Minibinder variants against an Acidobacteriota redoxin domain-containing protein

Target, a redoxin domain-containing protein from an Acidobacteriota bacterium: MKFHRLLMAALAILLLSPTFKAMSQPGADAPGFAKAAEFELKDQYDKSSAYRFPKQKLTVLTFGDRKGSEQIEGWVKPLWDRYQDKIDQKGVAMLSSVPSFARGLVRRIFKSQVKYSVLLDWSGDVSKSYGCKGGVANLFVIDRDGRIVMKLTGPATQSELAKVFNQLDKMLQ

Starting binder, 83 residues: MKLTKKEMNGTIAGAFLAAEEKLEEFLEAAEENPHLLGLSDDEARAEAREELKKRFPDVWEGLTEEERKEFVEDFLDELRRSA

Modelled complex:
């Protein structure tokens, strides 16, 4: 059985992970803010979106796996209602539990079920680089220079939405 | 917060739920059709194509012919894996 050798190799790679290197990389930005990992993912229409900084718009990313996705609409709907295209908003589906043979099926189901673009993180590498937690929504507010100025996990309550609104409103001034 | 199926319609959560259900159906279809492994490749593809079209009509309708061929090959690969 090869599973134990693959697990041990993965653990060794994890100890040398990009997260560890990213924390030690030169070019640390403003005190107290981590830099958002740059990435490119395709949505359910096979259209690529790249997140490289600096950008013209503020960015809000909302990640969720199967269970965590139940909390995503509570964030996405009020943020869209308030800001529309004034900010770059994107949901990210955490799909690393989907076996590779099922990726085509799952993509097509997302295409049929969701009318707006959703980024598909098949490997889980992007969500891992952002430090996402499973089972909850993970929301990131990112400034134009790529600094993560706010990270929230869990359901969108009125008080948590107010915090995000206040932060975005200040940054859009 | 726990959403009903109606509230999940058109959302990412709804897409996750549908994907879970359809994947279970895909695996069941493979388990139900082991006889395809005894056919020639062309015969197996033709029968798998008809089975996938019948069981996943909404998904099938949204696919190009190239994507349909890939779906058929994925199904036959699952048959071989699960045999």

The site centred on the target's helical stretches around Arg66 to Glu73 and Phe101 to Gln113, with nearby strands and loops. The binder laid its first helix across this largely hydrophobic surface, with support from its fourth and fifth helices. All structures and binding effects described here were computed, not measured. Each variant was compared with the incumbent, the best design up to that point.

Variant A19I had a predicted affinity similar to the incumbent's. Binder Ala19, in the first helix, lay against target Val106 and Ile109. Isoleucine kept both and reached target Phe110, so there appeared to be room for a branched side chain but little reward for it.

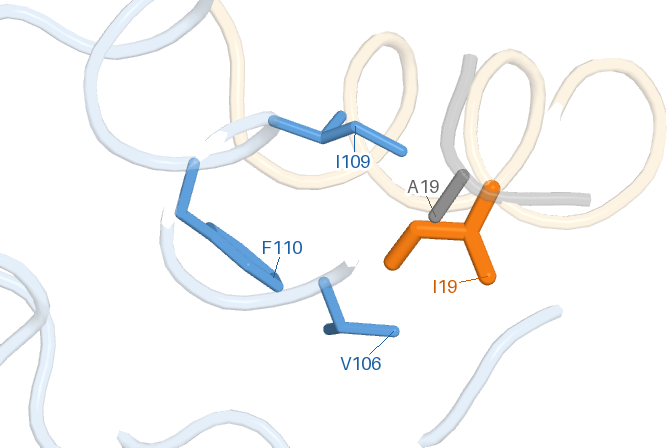
A19I beside target Val106, Ile109 and Phe110, with the old side chain gray, the new one orange and the target's residues blue. The close-ups each come from a single predicted structure, whose polar contacts are dashed; the text counts only contacts that most of the models share.

The model suggested that L3F, I12N and E20M together hindered recognition of the target. Binder Ile12 had nestled against target Ile72, Tyr116 and Val118, a greasy patch that polar asparagine only grazed. Methionine gave up binder Glu20's salt bridge to target Arg66, and phenylalanine at position 3 found no stable contact. Either the lost packing or the lost charge pair could explain the result.

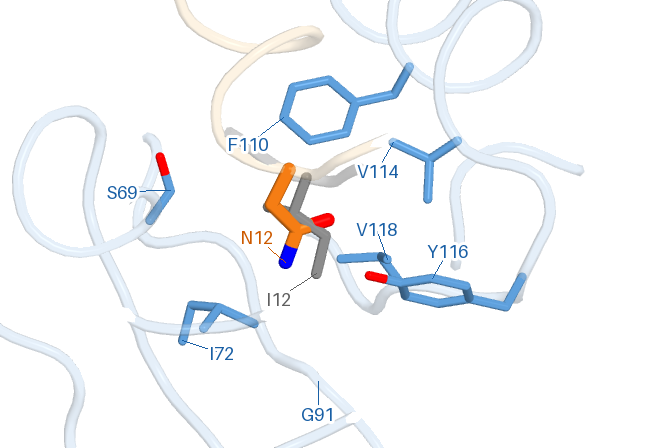
I12N among target Ile72, Phe110, Tyr116 and Val118.

For L23R, the computed result was parity with the incumbent. Binder Leu23 rested on target Ala102, and arginine kept that contact while adding Pro99. Its long aliphatic stem probably stood in for leucine.

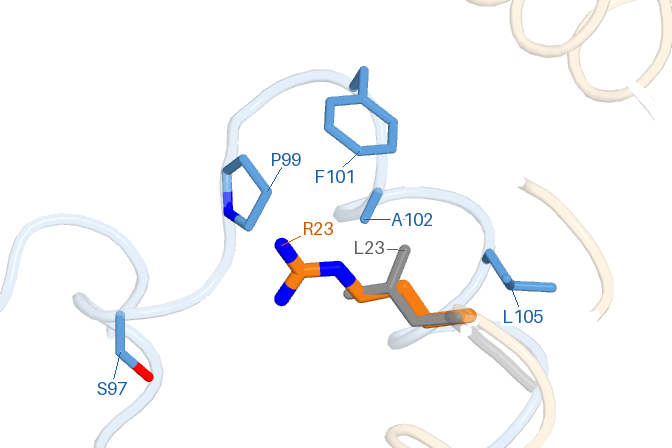
L23R near target Pro99, Phe101 and Ala102.

F16V, A19L, K22R and L63I were predicted to make the design bind far worse, and the model could not place it reliably. Binder Phe16 had filled a pocket lined by target Asp65, Arg66, Ser69, Ala93, Leu95 and Phe110, which valine would probably leave partly empty. The other swaps altered side chains facing target Val106, Arg108 and Ile109, so no single cause could be assigned.

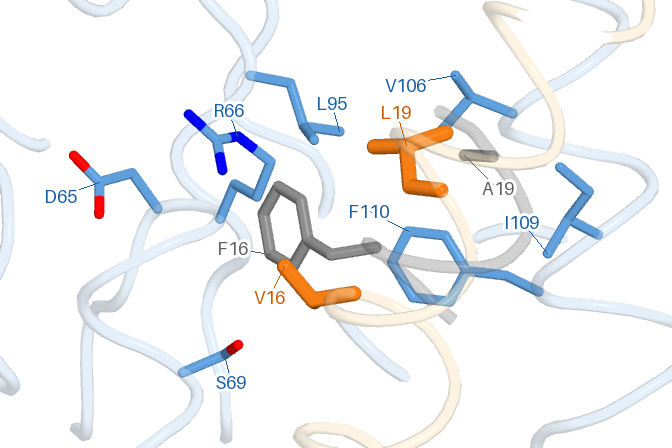
F16V and A19L with target Arg66, Leu95, Val106 and Phe110.

Under F16N, L17A and L23R, the modelled interface became weaker. Asparagine at position 16 hydrogen-bonded to target Ser69 and still touched Arg66, but lost the hydrophobic Ala93, Leu95 and Phe110. Binder position 17 only brushed the target before and after, and L23R had been neutral alone, which made the underfilled pocket the likeliest cause.

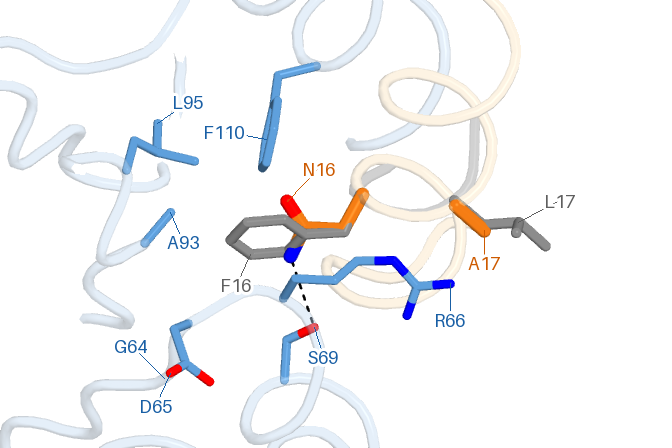
F16N and L17A near target Arg66, Ser69, Leu95 and Phe110.

After A15S, K22V, L23V and L27F, the binder was expected to bind more loosely. Serine kept binder Ala15's contacts with target Phe110 and Gln113, and phenylalanine at position 27 stayed on target Phe101. Valine at 22 added target Leu105, but valine at 23 hardly reached Ala102. Binder Ala18, Ala19 and Phe26 also lost contacts, suggesting that the helix sat less snugly.

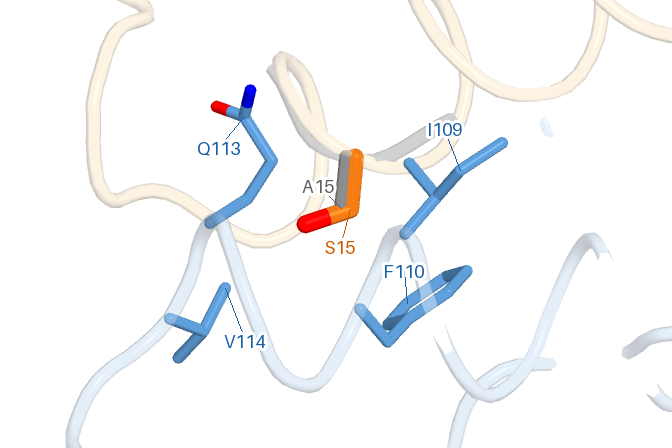
A15S beside target Ile109, Phe110 and Gln113.

Variant A15N had about the same computed affinity as the incumbent. Asparagine retained target Phe110 and Gln113, added Val114, and hydrogen-bonded to the backbone of Ile109 and Phe110. Binder Ala18 meanwhile slipped off target Gln113. The new bonds may merely have repaid the cost of taking an amide out of water.

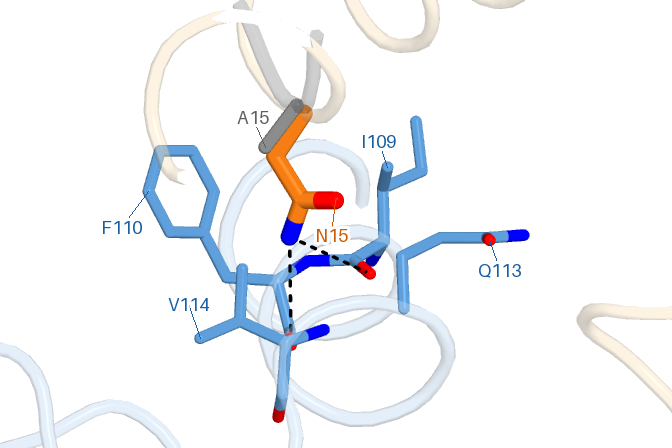
A15N with target Ile109, Phe110, Gln113 and Val114, the old binder overlaid on the new pose.

The model suggested that G10Y, F16E and A19L severely hindered recognition, and it produced no trustworthy complex. Binder Gly10, in the loop before the first helix, had skimmed target Gln113, Val114 and Tyr116. Tyrosine added bulk there, while glutamate put a charge in place of the ring at position 16, plausibly a costly exchange. Leucine at 19 had again appeared in a large loss, though never alone.

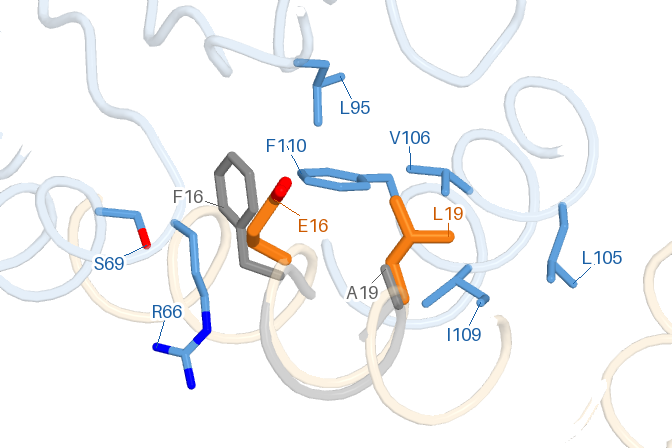
F16E and A19L near target Arg66, Leu95, Val106 and Phe110, the variant overlaid on the earlier design's pose.

For F16Q, predicted binding was level with the incumbent's. Glutamine lost target Ser69, Ala93 and Leu95, but stayed against Asp65, Arg66 and Phe110 and hydrogen-bonded to the backbone of Gly64 and Arg66. Uncharged and longer than asparagine, it apparently reached polar partners that made up for the missing ring.

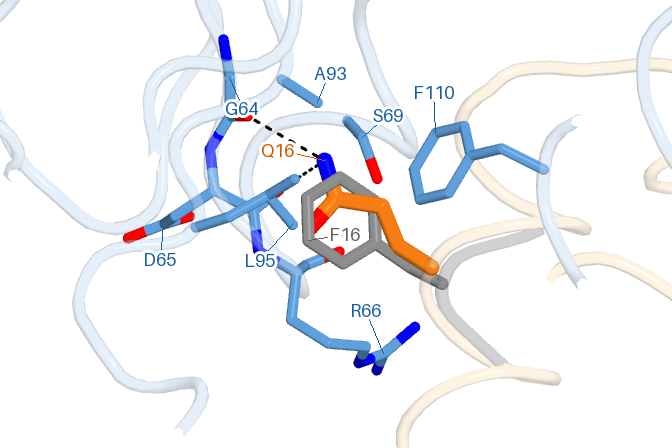
F16Q with target Gly64, Asp65, Arg66 and Phe110.

A15I, F26L, G62I and E67A made the design bind much worse in the model, leaving its placement uncertain. Isoleucine may have crowded the spot where binder Ala15 met target Phe110 and Gln113, and leucine shrank the side chain that had covered target Leu105. Binder Gly62 and Glu67 had made only glancing contacts. The effects could not be separated.

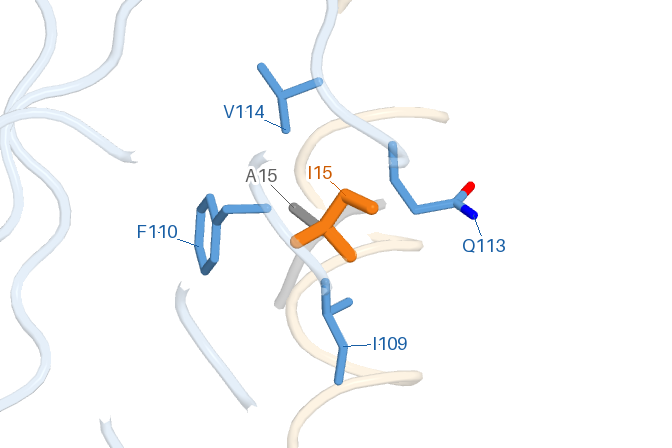
A15I beside target Phe110, Gln113 and Val114.

Under G10T, I12Y and F26V, the predicted interface weakened. Threonine at position 10 engaged the target as little as glycine had. Tyrosine at 12 kept isoleucine's partners and added hydrogen bonds to the backbone of target Gly91 and Val92, but valine at 26 let go of target Leu105. That loss may have outweighed the additions, unless tyrosine's bulk was itself a burden.

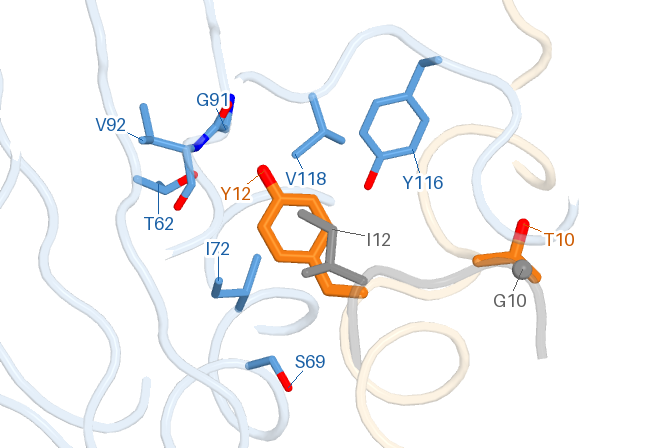
I12Y and G10T with target Ile72, Gly91, Val92 and Tyr116.

After F16Y, A19V and E78A, the binder was expected to bind much as before. Tyrosine preserved the ring's packing, and its hydroxyl allowed hydrogen bonds to the backbone of target Gly64 and Met94. Valine at 19 reached target Phe110, as isoleucine had, and alanine at 78 still touched target Phe101. The extra contacts brought no net gain.

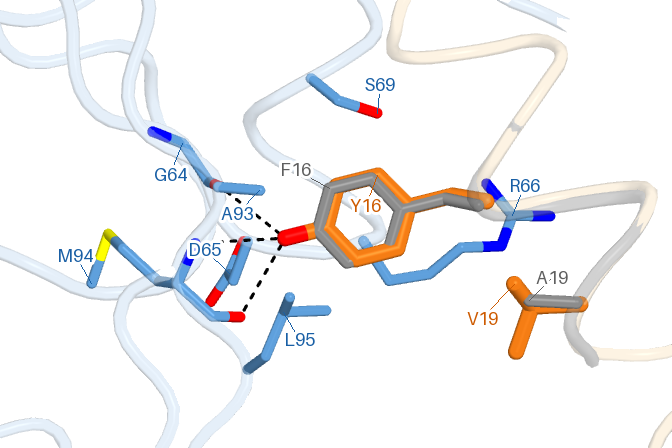
F16Y and A19V with target Gly64, Met94 and Leu95.

Variant F16I, K22V, L23V and F26Y had lower predicted affinity than the incumbent. Isoleucine at position 16 held target Arg66, Leu95 and Phe110 but lost Asp65, Ser69 and Ala93, with no hydrogen bonds to compensate. The other swapped positions kept their partners, yet binder Ile12 left target Ile72, and binder Ala15 and Ala18 left target Gln113. Hydrophobicity alone seemed insufficient for the pocket, although the two valines had also featured in an earlier loss.

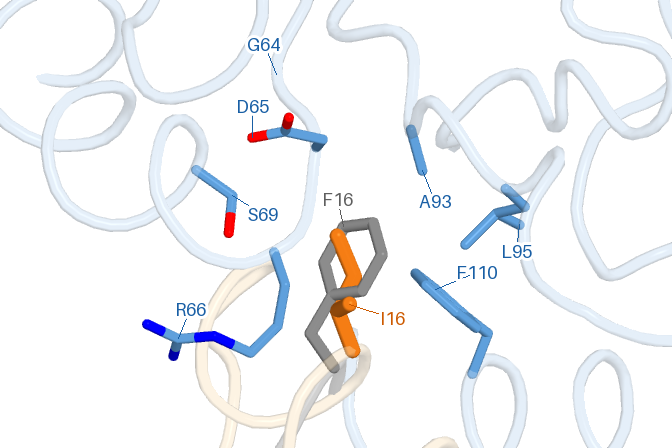
F16I with target Arg66, Ser69, Leu95 and Phe110.

The model suggested that G10N enhanced recognition of the target. Where glycine had only skimmed the surface, binder Asn10 made a main-chain hydrogen bond with target Gln113, bonded to the backbone of Lys115, and lay against Lys115 and Tyr116. Exposed backbone offers ready partners for a small amide, and this probably fastened the binder's loop in a way threonine had not. The variant became the incumbent.

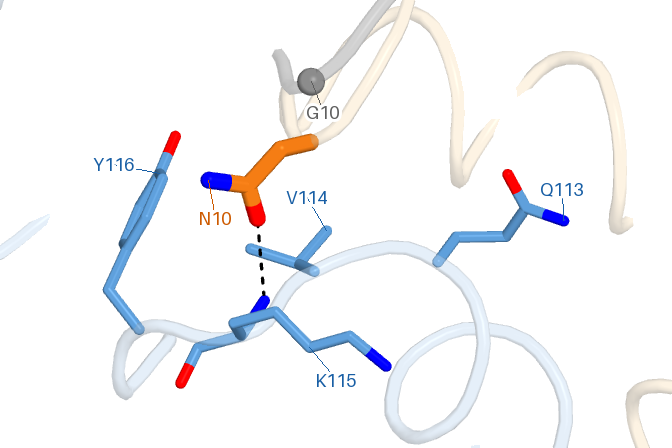
G10N with target Gln113, Lys115 and Tyr116, the old binder overlaid on the new pose.

For T4S, E32K and E78Q, the computed result was a gain over that incumbent. Binder positions 4 and 32 had no lasting contact with the target before or after, and position 78 only grazed target Phe101 with either side chain. The contacts did not explain the gain. All three swaps were carried forward alongside G10N.

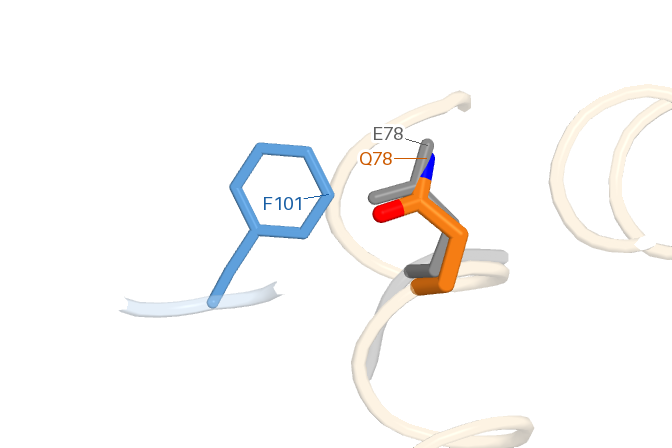
E78Q near target Phe101.

A19I, V59I, K69A and R81Y were predicted to make the design bind better. Binder Ile19 touched target Val106 but not Ile109, and Ile59, in the fourth helix, leaned on target Arg108 as valine had. Binder position 69 stayed clear of the target, while tyrosine at 81 gave up arginine's contact with target Phe101. Binder Ala18 lost target Gln113, and binder Glu67 lost a salt bridge to target Arg107. These changes offered no clear reason for the gain, and A19I had earlier been neutral alone. All four swaps were kept.

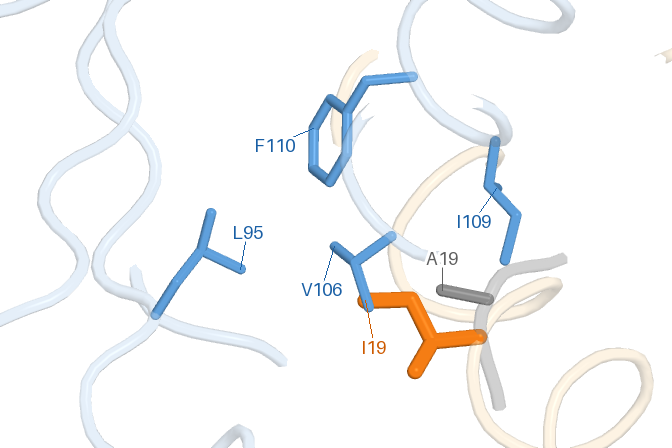
A19I with target Leu95, Val106, Ile109 and Phe110.

The best design overall carried T4S, G10N, A19I, E32K, V59I, K69A, E78Q and R81Y, and was predicted to bind far better than the start, with a confidently modelled interface.

Final binder: MKLSKKEMNNTIAGAFLAIEEKLEEFLEAAEKNPHLLGLSDDEARAEAREELKKRFPDIWEGLTEEERAEFVEDFLDQLRYSA

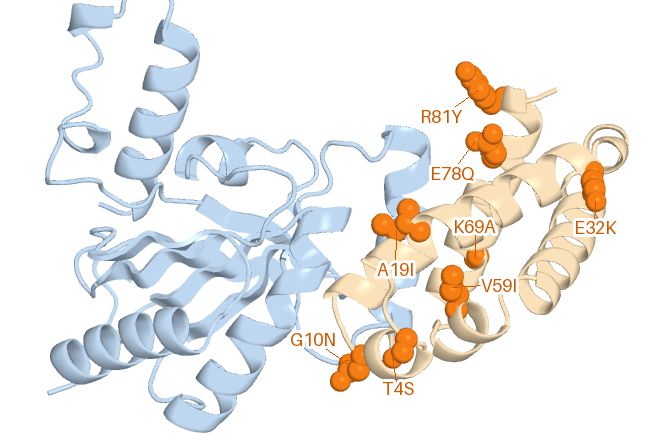
The whole final complex, with the target pale blue, the binder pale orange and the side chains that differ from the start as orange spheres.

The predictions favored a mostly hydrophobic first helix, fastened at its start by binder Asn10 bonding to the target backbone at Gln113 and Lys115. That was the only swap shown to help on its own. They favored keeping binder Ile12 on target Ile72, Tyr116 and Val118, and filling the pocket by target Leu95 and Phe110 from position 16 with phenylalanine, tyrosine or a hydrogen-bonding glutamine. Position 15 accepted alanine or asparagine, 19 took alanine, valine or isoleucine, and 23 took leucine or arginine. Binder Phe26, Leu27 and Phe71 covered target Leu105 and Phe101, while the acidic binder residues Glu67 and Asp74 paired with target Lys111 and Arg108 in the final model.

The predictions disfavored variants with short, branched aliphatic or acidic side chains at binder position 16, asparagine or tyrosine at 12, isoleucine at 15, leucine at 19, valines at 22 and 23, or replacements for Phe26. Each of these came with other swaps, so they remained cautions rather than isolated effects.